The target was the Activator of Hsp90 ATPase homologue 1/2-like C-terminal domain-containing protein from the Rhizobium/Agrobacterium group.

Target sequence: MGAKGLGMAFSIRVDKLIQAPISRVYKAFLDEQAVVQWMQRKDFTCQPLHFDGREGGGYRIRFSSTTSDLSYVMIGEFDELVLNERIRYTERMDDPFWTARVETVIQLKPTARGTDLSIVQSGIPDTVSQEGVRLAWDECLRQLACLVEQLTESLHARTR

Starting minibinder: MSEPSYVSTVTITDPDGETHTYLYEGMPLEAFVAGGWTVTVDTFETTDPEVLARARRETRRLARLLRRVRRELRR

Predicted complex (target, then binder):
């Protein structure tokens, strides 16, 4: 019964400067249409089954492989939303064998060049590749940046 | 810069000590742990289309094994 509780969990941190106003970056984490776009990955489609981007709300998102018949559902809860500052949510897989609760804390800081984004994700089971998680965040955050920044290059009229 | 793809190597050891290795493109593996298997995952990057094709095939095989393990856990 019960593996020892030290099936080790790990944390990861990623940082990125996004050249967009902080309110656009903040909204992109809480808007269903935006989340669906930037969370696409090369080999998985992202299908929201439910999404309510308010504190106390949550989501159910199906991820389906484009190359196999594998799919799984992630269930999230938005635990703390501080406007234009911080988003904290926890997620688990919709699976009776999954016991981990993975916490993600997103911190936003305005800068002269846009928004400093910091993400710390914790409680990740060690059956998940640490390098794989980092690579997934890098891919998704490039897409987030493209989504919220694509007007920035067209709008060279910065107030300076 | 070319667009690298990321593939994992999964090594699972069943409760009888038999080890199996798969290339895979990511899937939740916790049912293996619940069934008493050990799981080790490493990730590497590649642009080799033959490795990517193997990974897709082996991911499907691993998914079938995972479904069998899950069914047995429900006995």
């Amino acid at each position: 019964m019960g593996a020892k509780g030290l099936g080790m969990a790990f944390s990861i941190r990623v940082d990125k400067l996004i050249q967009a106003p902080i309110s656009r970056v903040y909204k992109a984490f809480l808007d269903e249409q935006a989340v669906v776009q930037w969370m696409q990955r090369k080999d998985f489609t992202c299908q929201p089954l439910h999404f309510d981007g308010r504190e106390g709300g949550g989501y159910r998102i199906r991820f389906s492989s484009t190359t196999s018949d594998l799919s799984y559902v992630m269930i999230g809860e938005f635990d703390e939303l501080v406007l234009n500052e911080r988003i904290r949510y926890t997620e688990r897989m919709d699976d009776p064998f999954w016991t981990a609760r993975v916490e993600t804390v997103i911190q936003l800081k305005p800068t002269a060049r846009g928004t400093d984004l910091s993400i710390v994700q914790s409680g990740i089971p060690d059956t998940v590749s640490q390098e794989g998680v980092r690579l997934a965040w890098d891919e998704c955050l490039r897409q987030l940046a493209c989504l919220v920044e694509q007007l920035t290059e067209s709008l060279h009229a910065r107030t300076r | 810069m070319s667009e690298p793809s990321y593939v994992s190597t999964v090594t699972i050891t069943d409760p009888d000590g038999e080890t199996h290795t798969y290339l895979y493109e990511g899937m939740p593996l916790e049912a293996f742990v619940a069934g008493g298997w050990t799981v080790t995952v490493d990730t590497f990057e590649t642009t080799d289309p033959e490795v990517l094709a193997r990974a897709r095939r082996e991911t499907r095989r691993l998914a079938r094994l995972l479904r069998r393990v899950r069914r047995e856990l429900r006995r």

All structures and outcomes here were computed predictions, not measurements.

## Variant 1: E30K

E30, in the binder's first helix, lay against the target's F97, W98 and T127 and hydrogen bonded to T127. E30K scored far below the parent sequence, with no reliable binding pose. Lysine's long, positive side chain cannot accept a hydrogen bond, which may have made it a poor partner for T127.

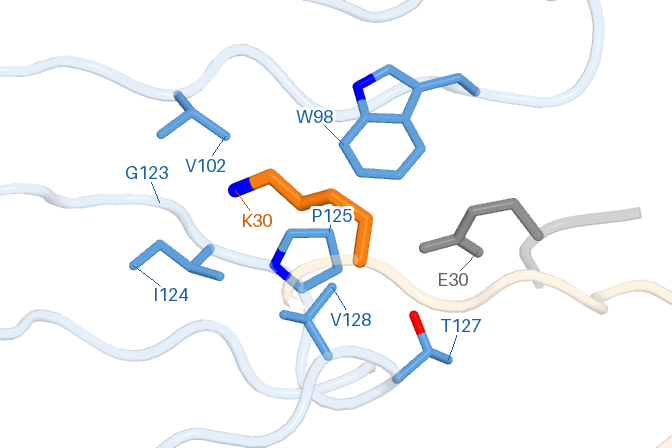
E30K overlaid on the parent's pose near target W98 and T127, with the old side chain gray, the new one orange and target residues blue. These views use one predicted model apiece and draw its polar contacts as dashes; only those that persist from model to model count as bonds in the text.

## Variant 2: M27E/L73M

M27E/L73M changed a loop methionine touching target L70 and a second-helix leucine touching target F97. The predicted effect was strongly negative, and the binder's placement became uncertain. Putting a charge beside greasy L70 was a plausible cause, though L73M may also have contributed.

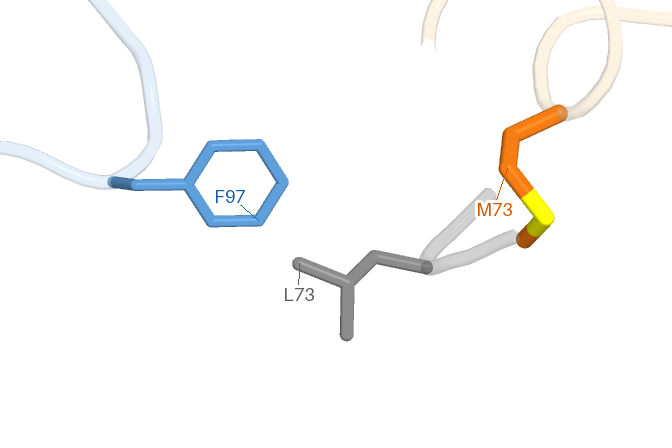
L73M overlaid on the parent's pose beside target F97.

## Variant 3: E30Q

E30Q swapped the acid beside target F97, W98 and T127 for an amide. The modelled interaction was essentially unchanged, and the edit was not kept. Glutamine preserved the aromatic contacts and the T127 hydrogen bond, suggesting that this position needed a hydrogen-bonding partner more than a negative charge.

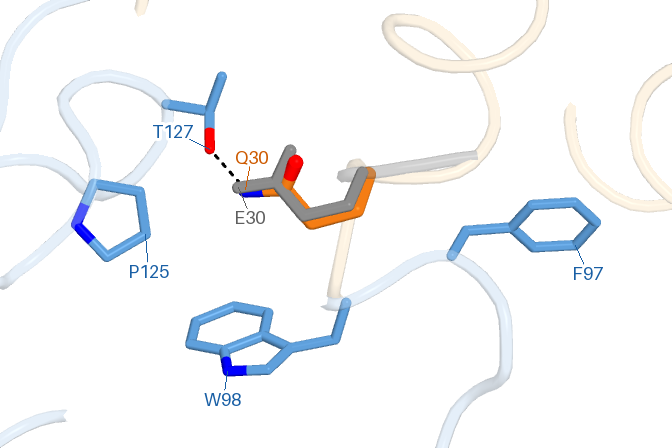
E30Q with target F97, W98, P125 and T127.

## Variant 4: T43A

T43, on the binder's third strand, hydrogen bonded to target S129 and touched E131. T43A scored level with the parent sequence, which stayed in place. Alanine lost the bond and only grazed the target's S129, E131, G132 and L135, so the threonine side chain apparently added little at this stage.

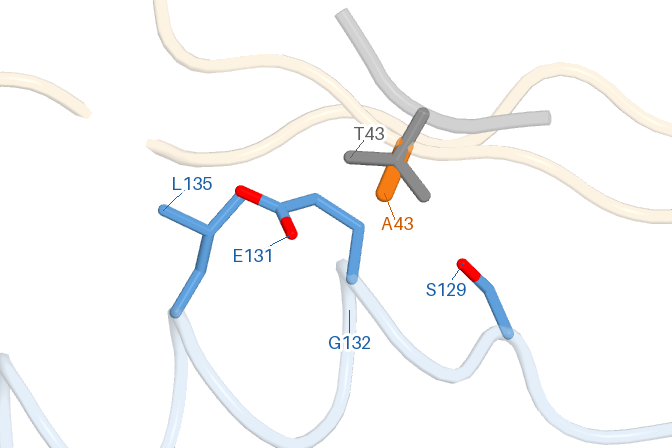
T43A with target S129, E131, G132 and L135.

## Variant 5: E3S/V41I/L73W

E3S/V41I/L73W altered a loop residue that brushed target K42, a strand residue against S129 and the leucine against F97. It underperformed in silico and gave no dependable pose. The larger isoleucine or tryptophan might have crowded the interface, but no edit could be singled out.

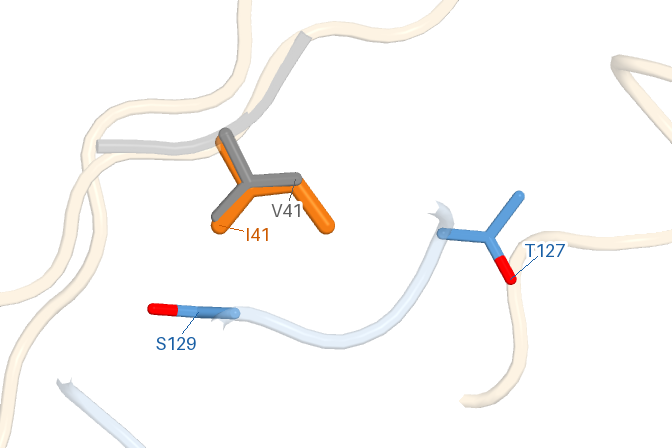
V41I with target T127 and S129.

## Variant 6: A34G

A34G removed the methyl group that the binder's first helix rested on target F97. This variant was expected to be a weaker binder, and its position on the target was unresolved. Glycine probably cost both a nonpolar contact and some helix stability.

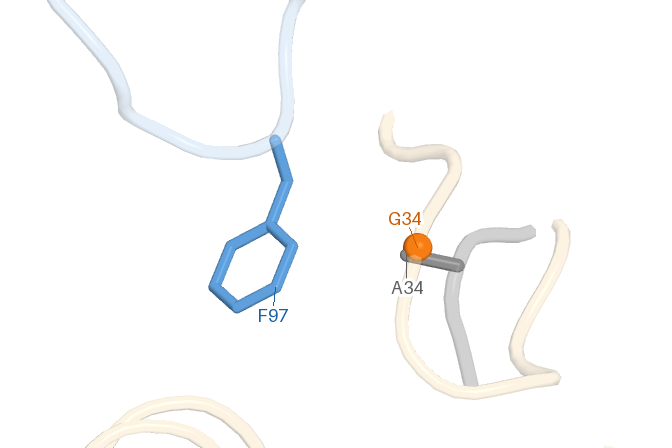
A34G beside target F97.

## Variant 7: Y6F/E25D/A31E

Before Y6F/E25D/A31E, first-strand Y6 touched target L135, loop residue E25 hydrogen bonded to T67, and helical A31 met F97. The modelled interaction became much weaker, leaving no trustworthy pose. A glutamate pressed against F97 seemed a likely liability, although the lost hydroxyl or the shortened acid could also have mattered.

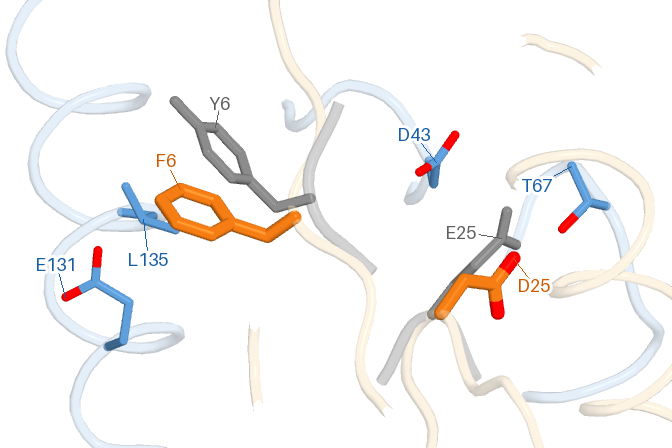
Y6F and E25D overlaid on the parent's pose, with target D43, T67, E131 and L135.

## Variant 8: M27F/A63Q

M27F/A63Q replaced the methionine touching target L70 and a second-helix alanine with no consistent target contact. The pair outperformed the starting design in silico and became the parent sequence. F27 reached the target's Y72, M93 and V128, while Q63 just skimmed L70. An aromatic ring suited that hydrophobic patch and may have driven the gain, but neither edit was tried alone.

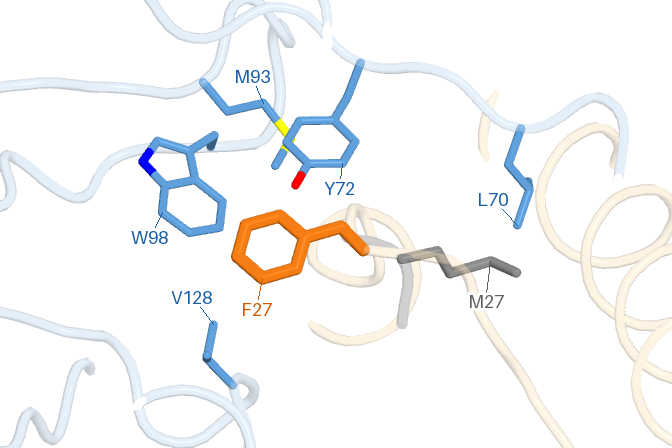
M27F with target L70, Y72, M93, W98 and V128.

## Variant 9: E25I/P28L

E25I/P28L changed two loop residues, the glutamate bonded to target T67 and a proline against M93. The predicted effect was positive, and both edits were carried forward.

L28 spread across the target's Y72, M93 and D95, and I25 touched D43 instead of T67. Binder S5 gained a hydrogen bond to target D43 and Y6 reached E139, while E3 lost a backbone bond to K42. Fuller coverage of the hydrophobic patch could have helped, as could removing an acid near D43.

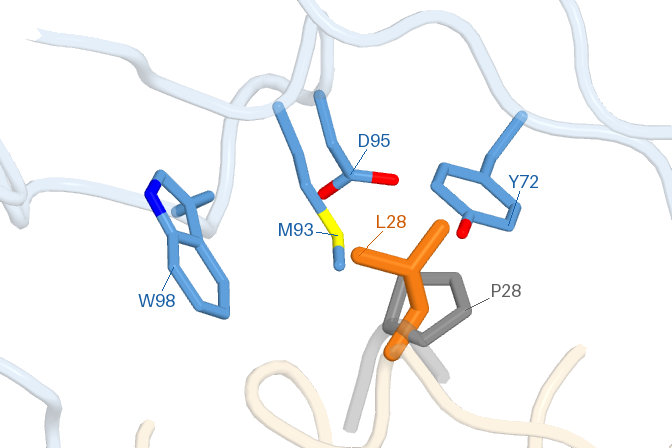
P28L with target Y72, M93, D95 and W98.

## Variant 10: F27Y/E30D/E45P

Going into F27Y/E30D/E45P, F27 contacted the target's F44, Y72 and M93, E30 still bonded to T127 beside F97 and W98, and third-strand E45 touched L135. The variant scored above the parent sequence and replaced it.

Y27 kept the ring contacts and added a hydrogen bond to target R41. D30 retained glutamate's partners, whereas P45 hardly reached L135. Backbone hydrogen bonds also formed from binder E3 to target K42 and from Y6 to D43. The R41 bond was an attractive explanation, though this comparison could not separate the edits.

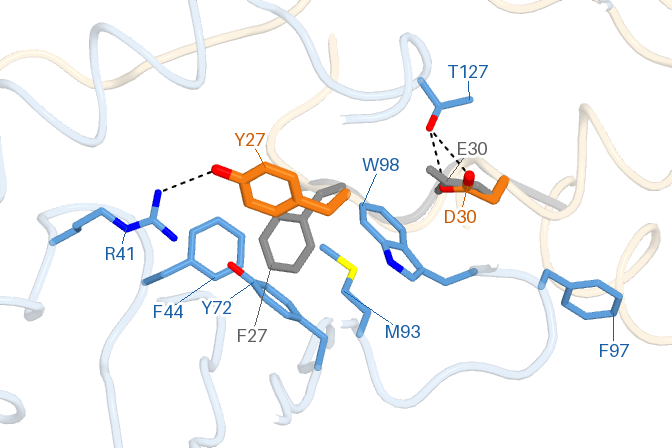
F27Y and E30D with target R41, F44, Y72, M93, F97, W98 and T127.

## Variant 11: A34L/V39P

A34L/V39P changed an alanine against target F97 and a third-strand valine without a stable target contact. It underperformed badly in silico, with no convincing pose. Leucine may have been too bulky beside F97, or proline, which lacks a backbone NH, may have disrupted the binder's sheet.

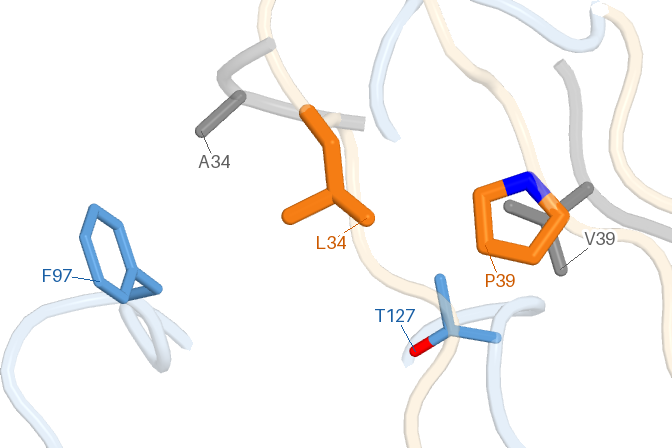
A34L and V39P overlaid on the parent's pose, with target F97 and T127.

## Variant 12: A31D/R56K

A31D/R56K edited the first-helix contact with target F97 at position 31 and a second-helix arginine against T67. Predicted binding weakened sharply, and no pose was well supported. As in variant 7, an acid had replaced A31, hinting that the surface around target F97 and D95 disfavored negative charge here. Both variants carried other edits, so that remained an inference.

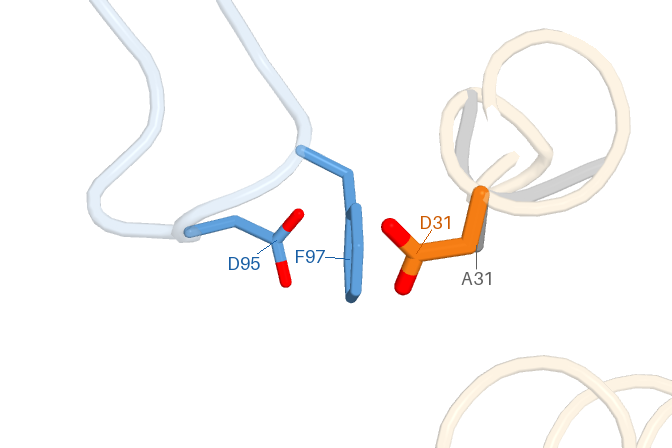
A31D overlaid on the parent's pose near target D95 and F97.

## Variant 13: Y6H

Y6 lay against target L135 and E139, with its backbone hydrogen bonded to D43. Y6H was expected to be a stronger binder and became the parent sequence.

Histidine kept the same partners. Binder P45 settled against target L135, and E3 traded its backbone bond with K42 for a packing contact. A smaller polar ring may have fitted better beside acidic E139, but the contacts did not clearly explain the gain.

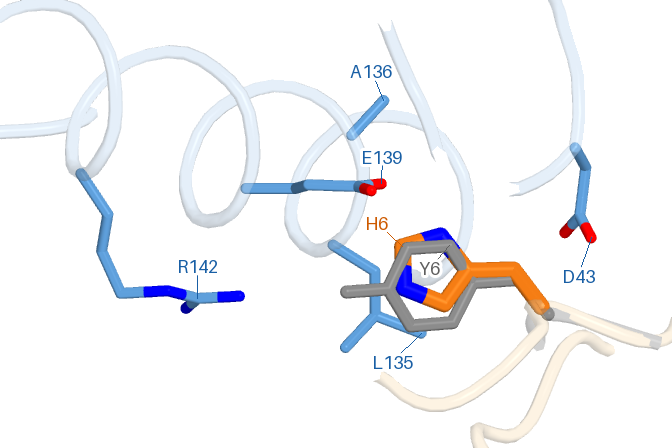
Y6H with target D43, L135, A136, E139 and R142.

## Variant 14: Q63F

By now, binder Q63 hydrogen bonded to target S68. With Q63F, the modelled interaction got far weaker. Phenylalanine lay against target L70 and the pose shifted, separating binder H6 from E139 and I25 from D43. The bulky ring likely pushed the binder out of position while giving up the S68 bond.

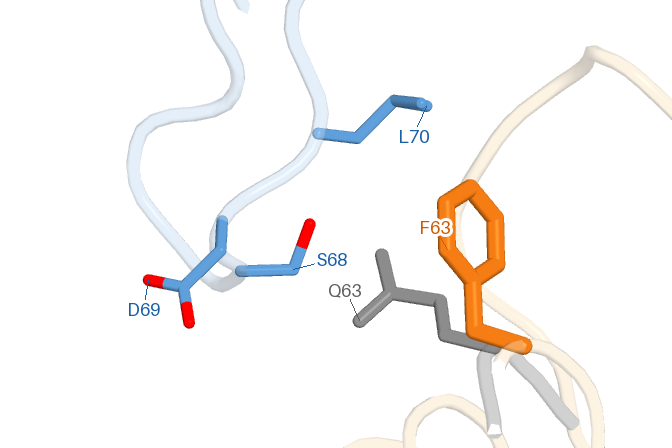
Q63F with target S68, D69 and L70.

## Variant 15: Y27F

Y27 touched target F44 and Y72 and hydrogen bonded to R41. Y27F, which removed only its hydroxyl, scored well below the parent sequence.

The ring still met the target's F44, Y72 and M93, and binder E3 regained its backbone bond to K42. However, the R41 bond disappeared, along with binder L28's contact with L70 and Q63's bond to S68. Phenylalanine had served in earlier parents, but here the hydroxyl appeared to anchor the loop, supporting a role for F27Y in variant 10.

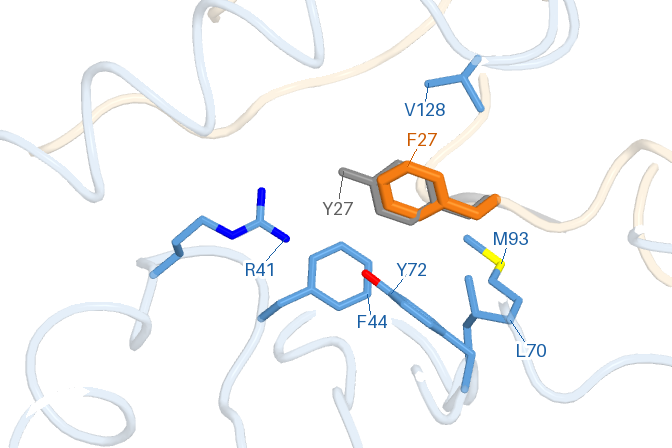
Y27F with target R41, F44, L70, Y72, M93 and V128.

## Variant 16: E3D

Binder E3 touched target K42 and formed a salt bridge with R142, but also sat close to the like-charged E139. The predicted effect of E3D was neutral, and it was not adopted. The shorter aspartate only brushed K42, so lost attraction and relieved repulsion may have cancelled.

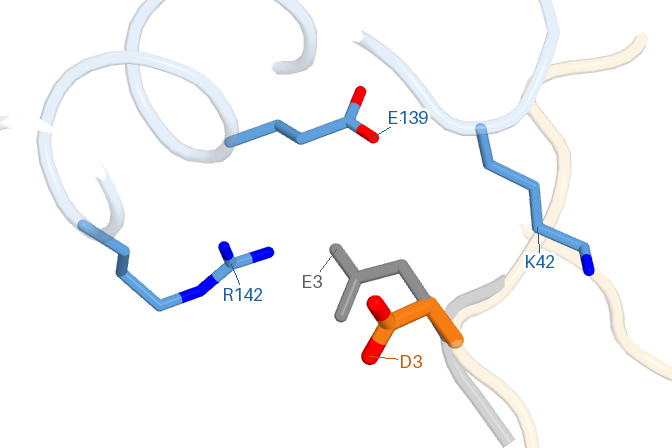
E3D with target K42, E139 and R142.

## The final design

The best design was variant 13, carrying Y6H/E25I/M27Y/P28L/E30D/E45P/A63Q. It scored far above the starting design, and its interface was predicted with confidence.

Final sequence: MSEPSHVSTVTITDPDGETHTYLYIGYLLDAFVAGGWTVTVDTFPTTDPEVLARARRETRRLQRLLRRVRRELRR

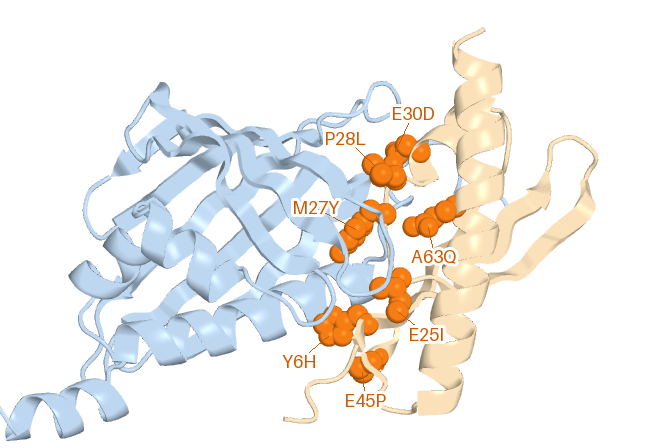
The final complex, with the target pale blue, the binder pale orange and side chains that differ from the start shown as orange spheres.

## What this target wants

The predictions favored covering the target's hydrophobic F44, L70, Y72 and M93 with binder Y27 and L28, with the tyrosine hydroxyl reaching R41. Target F97 formed another center, surrounded by the binder's small A31 and A34, L73, and R70, which also made a salt bridge with D95. Beside it, binder position 30 suited a hydrogen bond acceptor for T127, whether glutamate, glutamine or aspartate.

Toward the edges, the models preferred histidine to tyrosine at binder position 6, near target L135 and E139, and glutamine to phenylalanine at 63, beside S68. Binder S5, H6 and I25 also engaged target D43. Positions 3 and 43 tolerated the shorter side chains tried there alone.

The clearest edits to avoid, by these predictions, were lysine at binder position 30, glycine at 34, phenylalanine at 63 and loss of the hydroxyl at 27. Acids at 27 or 31 and extra bulk at 34 or 73 also looked unfavorable, though they were only tested alongside other edits.